# A nanobody against a DUF1878 domain-containing protein

The starting design is a 117-residue nanobody that lies across helices and a neighboring loop of its target, a DUF1878 domain-containing protein from Bacillaceae. All structures and binding outcomes here are computed, and none has been tested experimentally.

Target sequence: MEDIIKRLEMLEYHQQLLIQMVDKNRHEFDWLIIKNRLTKEETAEFFELCEELNKKYQEQKADGFVFHVPLFQEFEKRLHSKLDCKEVIAACIKQGLYKELMIQLYKNLSN

Starting nanobody: DVQLVESGGGVVQPGGSLRLSCVASGYVLSFILMGWYRQAPGKEREKVAHIFTGGVTSYADSAKGRFTISRDESKNTVYLQMNSLRPEDTAAYYCRAGARDTGPDYWGQGTLVTVSS

Residues are numbered sequentially along each chain, not by an antibody scheme. In the binder's CDR2, Phe52, Thr53 and Val56 cover a helical face that includes the target's Thr43, Ala44 and Phe47. Binder residues His50 and Ser58 hydrogen-bond to the target's Glu48, which also forms a salt bridge with framework Lys47. From CDR1, Ile32 rests on the target's Leu97 and Tyr98, and Leu33 on its Glu51. In CDR3, Arg96 pairs with that same glutamate, while Arg100 and Thr102 reach the target's stretch from Gln95 to Glu100.

Each candidate mutates the parent sequence, meaning the best binder so far, and is compared with it.

## CDR2 and CDR3 along the target surface

Where leucine is put in place of Ser58 and valine in place of Thr102, predicted affinity falls sharply. The old hydroxyl-bearing side chains hydrogen-bond to the target's Glu48 and Glu100, respectively, which neither hydrocarbon replacement can do. The candidate has no reliable pose, so the loss cannot be assigned to either site, and the parent sequence stays.

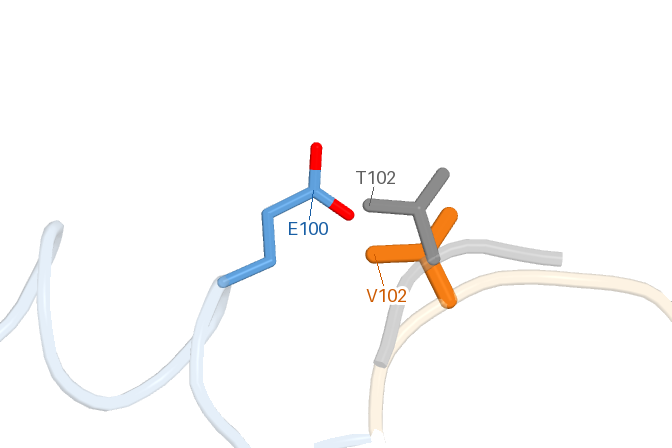
Valine in place of Thr102 beside the target's Glu100, with the old side chain gray, the new one orange and the target blue. Only one of the repeated predictions is pictured each time, with dashes for its possible hydrogen bonds; the discussion ignores those that don't recur across predictions.

When introduced together, glutamine in place of Arg100 and glycine in place of Asp101 have little effect on predicted binding. The arginine's hydrogen bonds to the backbone of the target's Gln95 and Tyr98 give way to glancing contacts, and position 101 is peripheral before and after. The contacts do not explain why losing those bonds costs so little. Neither mutation is kept.

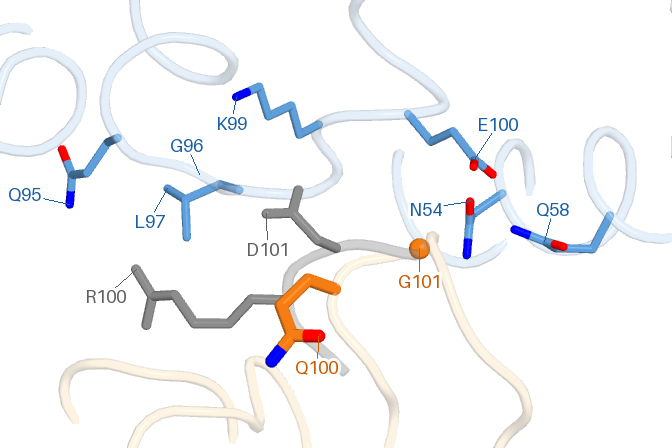
Glutamine in place of Arg100 and glycine in place of Asp101, near the target's Gln95, Gly96, Lys99 and Glu100.

Relative to the parent sequence, tryptophan in place of Thr53 with tyrosine in place of Ser58 makes a much poorer predicted binder, and is dropped. Two small residues, lying against the target's Phe47 and Glu48, become large rings. Crowding at either site is plausible, but no dependable structure emerges to show it.

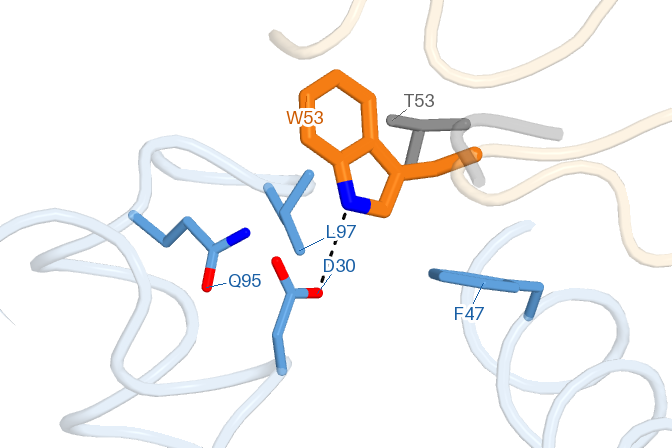
Tryptophan in place of Thr53, with the target's Asp30, Phe47, Gln95 and Leu97.

With methionine in place of Phe52, arginine in place of both Gly55 and Ser58, and glycine in place of Asp101, modelled affinity plunges. The candidate, which finds no clear pose, is discarded. It gives up the ring that packs on the target's Phe47, Glu48 and Glu51, along with the serine's hydrogen bond. Arginine could in principle pair with Glu48, but complementary charge helps only if the side chain fits.

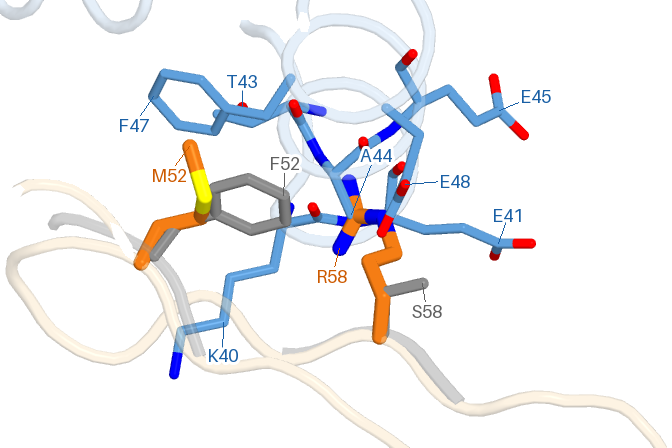
Methionine in place of Phe52 and arginine in place of Ser58, overlaid on the parent's pose near the target's Ala44, Phe47 and Glu48.

Introducing lysine in place of Arg100 and glycine in place of Asp101 leaves predicted binding about the same. Lysine keeps the charge but only brushes the target's Gly96 and Leu97, without the arginine's hydrogen bonds, and the glycine merely grazes Gly96. This part of CDR3 seems tolerant, and the parent sequence stands.

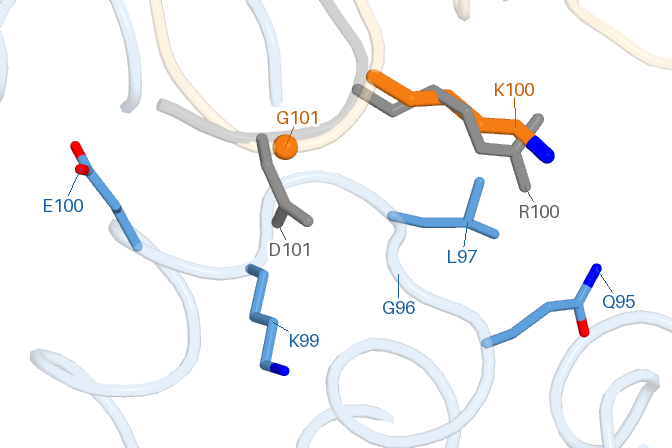
Lysine in place of Arg100 and glycine in place of Asp101, beside the target's Gln95, Gly96 and Leu97.

Compared with the parent sequence, asparagine in place of Ser58 plus histidine in place of Arg96 gives a far weaker predicted binder, which is set aside. Asparagine can donate a hydrogen bond to the target's Glu48, but with a different reach from serine. Histidine, shorter than arginine and mostly neutral, is unlikely to preserve the salt bridge to the target's Glu51. Without a trustworthy pose, both explanations remain inferences.

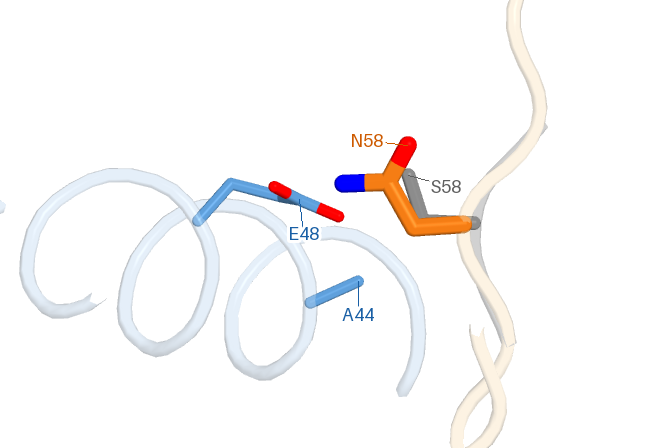
Asparagine in place of Ser58, overlaid on the parent's pose beside the target's Ala44 and Glu48.

## The helical face around the target's Phe47

Where tryptophan stands in place of Phe52 and asparagine in place of Gly55, predicted affinity climbs. The larger ring still packs on the target's Phe47 and Glu48, trades Glu51 for Ala44, and hydrogen-bonds to Tyr98, as phenylalanine's side chain cannot. The binder's Thr53 loses its packing on Phe47. Position 55 only skims the target's Lys40 either way, so the tryptophan is the likelier contributor, though it is not tested alone. This candidate becomes the parent sequence.

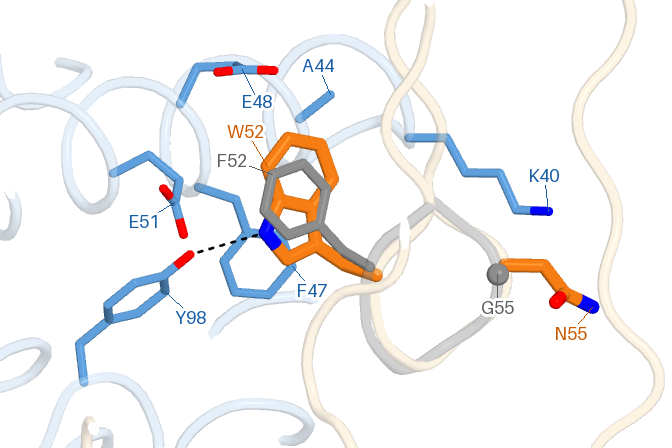
Tryptophan in place of Phe52 and asparagine in place of Gly55, with the target's Lys40, Ala44, Phe47, Glu48 and Tyr98.

Once introduced, tyrosine in place of Gly54 and aspartate in place of Ser58 severely impair predicted binding, leaving no credible pose. The glycine hardly meets the target's Lys40, and a ring there might strain the loop. Aspartate would set a negative charge beside the target's Glu48, where serine offers a hydrogen bond. Both mutations are left behind.

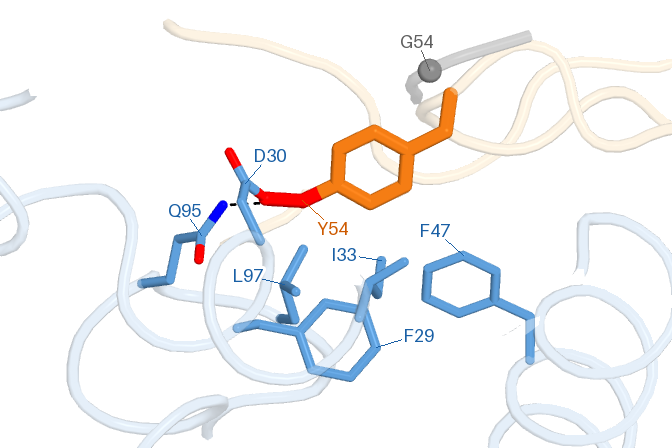
Tyrosine in place of Gly54, with the target's Phe29, Asp30, Ile33 and Phe47.

Against the parent sequence, tryptophan in place of both Ile32 and Thr57, with arginine in place of both Trp52 and Thr102, makes a much worse predicted binder. The aromatic ring on the target's Phe47 is gone, and bulk is added where the parent meets its Leu97, Tyr98 and Glu100 and grazes its Ala44. No pose is firm enough to separate these effects, and nothing carries forward.

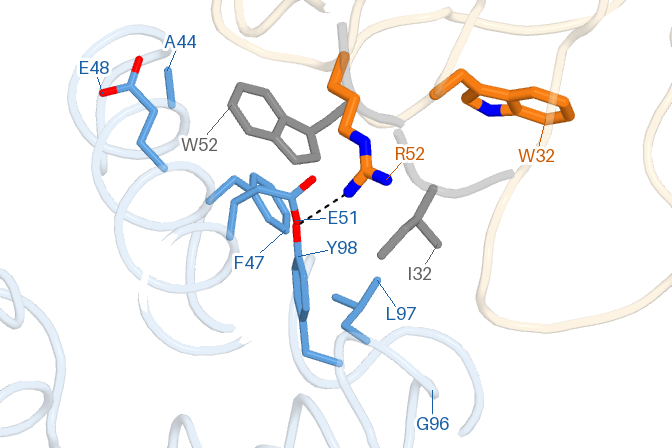
Arginine in place of Trp52 and tryptophan in place of Ile32, near the target's Phe47, Glu48, Leu97 and Tyr98.

## The target's Glu51 and the adjoining loop

With tyrosine in place of Arg96 and valine in place of Pro104, predicted affinity is essentially preserved. The salt bridge to the target's Glu51 becomes hydrogen bonds to Glu51 and Lys55, while the valine lightly touches its Gln58. The binder's Asp101 and Thr102 gain backbone hydrogen bonds to the target's Lys99, Glu100 and Gln58. These may simply offset the lost charge pair, and the parent sequence is retained.

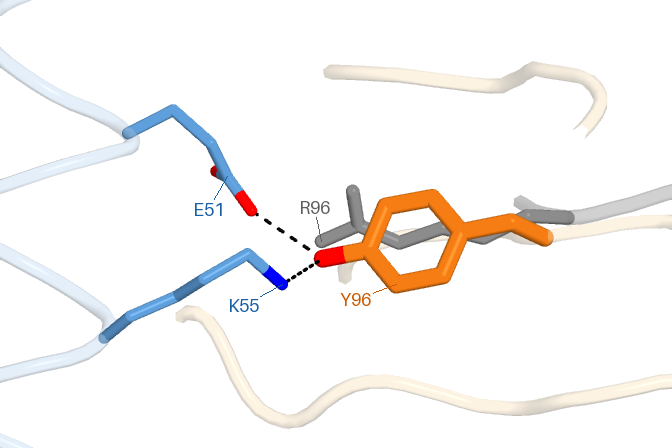
Tyrosine in place of Arg96, beside the target's Glu51 and Lys55.

When introduced together, valine in place of Ile32, phenylalanine in place of Trp52, tyrosine in place of Arg96 and valine in place of Pro104 improve predicted binding. Val32 keeps the target's Tyr98 but releases Leu97. Phe52 holds the target's Phe47 and Glu48, giving up Ala44 and the bond to Tyr98. Tyr96 both bonds to and packs on the target's Glu51, and Val104 grazes its Gln58.

Elsewhere, the binder's Thr53 regains Phe47, framework Tyr37 bonds to the target's Lys55, and Arg100 bonds to its Gly96 backbone. The mutations at 96 and 104 are neutral as a pair, so the smaller residues at 32 and 52 may let the surfaces settle together better in this setting. The candidate is the new parent sequence.

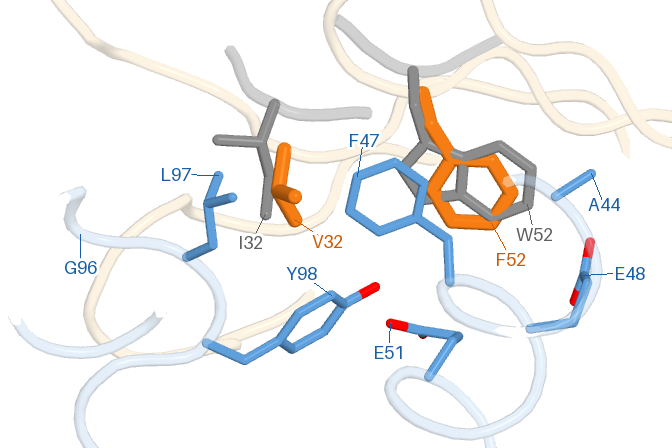
Phenylalanine in place of Trp52 and valine in place of Ile32, with the target's Phe47, Glu48, Leu97 and Tyr98.

## The target's Asp30, Phe47 and Tyr98

Relative to the parent sequence, tyrosine in place of Thr53 with serine in place of Gly98 makes a better predicted binder. Threonine packs only on the target's Phe47, whereas tyrosine also lies against Leu97 and Asp30 and hydrogen-bonds to Asp30 and Gln95. A ring with a polar tip suits this mixed surface. The serine adds just faint contact with the target's Glu51, Asn54 and Tyr98, so the tyrosine probably matters more. Both mutations carry forward.

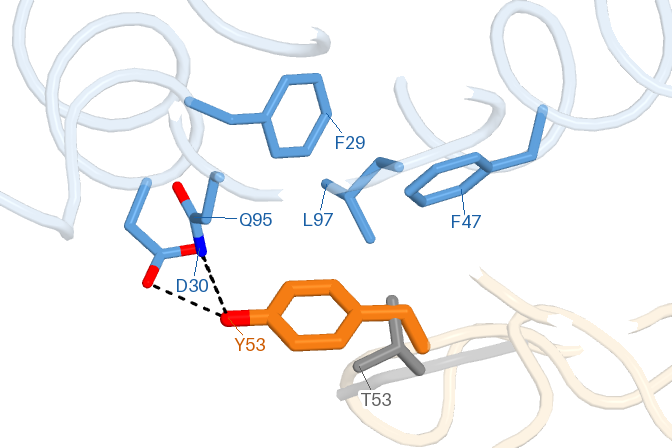
Tyrosine in place of Thr53, among the target's Asp30, Phe47, Gln95 and Leu97.

Where lysine goes in place of Phe52 and alanine in place of Ser58, computed affinity drops steeply and the pose becomes uncertain. Lysine puts a charge where a ring covers the target's Phe47, and alanine lacks the hydroxyl that bonds to its Glu48. Either could be responsible, and neither is kept.

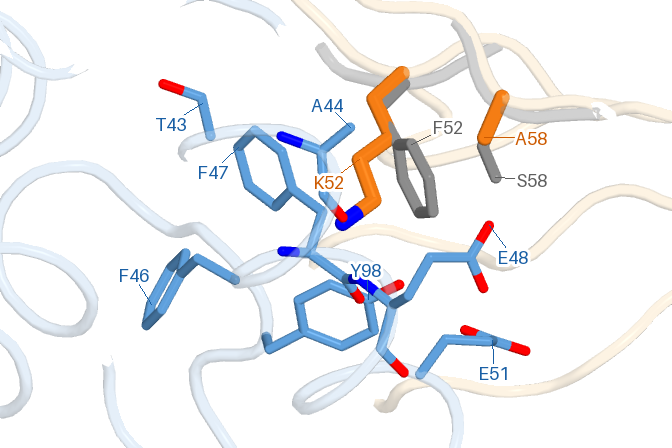
Lysine in place of Phe52 and alanine in place of Ser58, overlaid on the parent's pose near the target's Phe47 and Glu48.

Introducing arginine in place of Tyr96 and lysine in place of Ser98 hardly alters predicted binding. The salt bridge to the target's Glu51 returns, the lysine packs on its Tyr98, and the binder picks up packing on its Phe29, Lys40 and Leu97. However, the binder's Leu33 leaves Glu51, and Tyr37 and Arg100 lose their bonds to the target's Lys55 and Gly96. Gains and losses appear to balance, so the parent sequence remains.

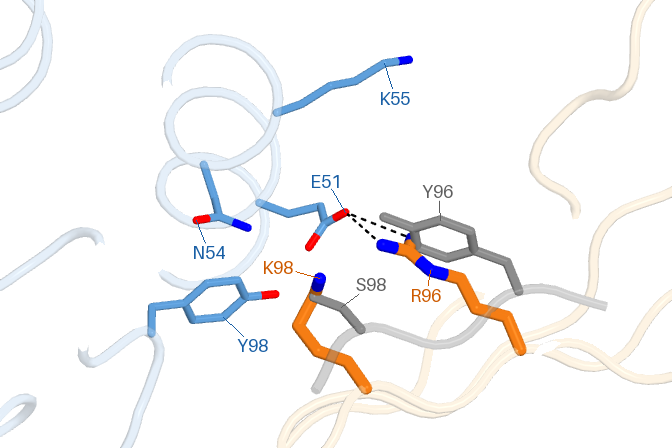
Lysine in place of Ser98 and arginine in place of Tyr96, near the target's Glu51, Lys55 and Tyr98.

Compared with the parent sequence, leucine in place of Phe52 with arginine in place of Tyr53 yields a far poorer predicted binder, with no convincing pose. Both rings on the target's Phe47 disappear at once. Leucine's hydrophobicity and arginine's possible pairing with the target's Asp30 apparently cannot compensate, and the candidate is dropped.

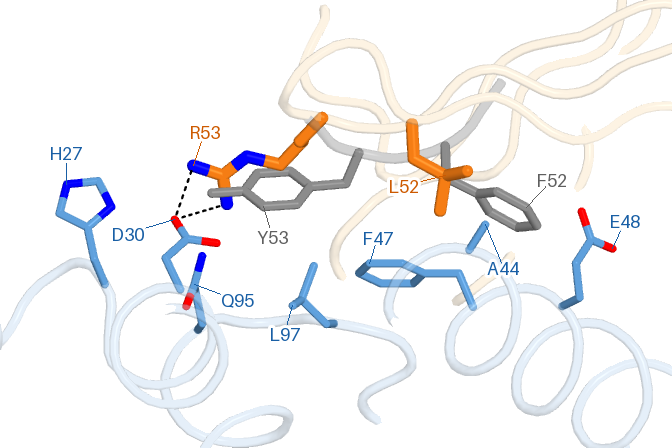
Arginine in place of Tyr53 and leucine in place of Phe52, near the target's Asp30, Phe47, Glu48 and Leu97.

With arginine in place of Gly54, phenylalanine in place of Tyr96, threonine in place of Ser98 and glycine in place of Val104, predicted affinity holds about level. The arginine forms a salt bridge with the target's Asp30. Phenylalanine still packs on the target's Glu51, while the threonine supplies a hydrogen bond to it, perhaps standing in for the lost tyrosine hydroxyl. Position 104 stays marginal. The binder gains packing on the target's Phe29, Lys40 and Gly96 but loses it on Glu100, and the parent sequence is unchanged.

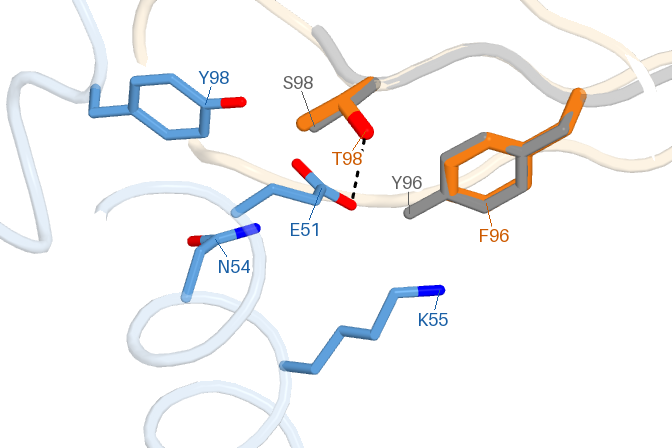
Threonine in place of Ser98 and phenylalanine in place of Tyr96, beside the target's Glu51, Asn54, Lys55 and Tyr98.

## The whole interface

The best design overall carries Val32, Tyr53, Asn55, Tyr96, Ser98 and Val104, with position 52 back at phenylalanine. It is predicted to bind far better than the starting design, through a confidently modelled interface.

Final nanobody: DVQLVESGGGVVQPGGSLRLSCVASGYVLSFVLMGWYRQAPGKEREKVAHIFYGNVTSYADSAKGRFTISRDESKNTVYLQMNSLRPEDTAAYYCYASARDTGVDYWGQGTLVTVSS

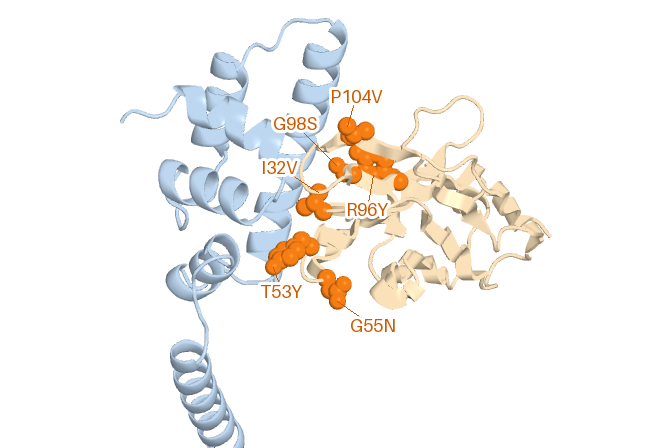
The final complex, with the target pale blue, the binder pale orange and side chains that differ from the start as orange spheres.

The predictions favor aromatic cover for the target's Phe47: phenylalanine or tryptophan at binder position 52, and tyrosine at 53, which also reaches the target's Asp30 and Gln95. They favor keeping the binder's Ser58, with Lys47 and His50, around the target's Glu48. Every candidate that replaces Ser58 or puts a nonaromatic residue at 52 fares far worse, so both moves look best avoided, although each always comes with other mutations.

At the target's Glu51, the models accept tyrosine or arginine at binder position 96, or phenylalanine accompanied by threonine at 98. Valine or isoleucine at binder position 32 suits the target's Tyr98. The binder's CDR3 residues 100 to 103 make many of their links through backbone atoms, and positions 100, 101 and 104 appear comparatively free to vary.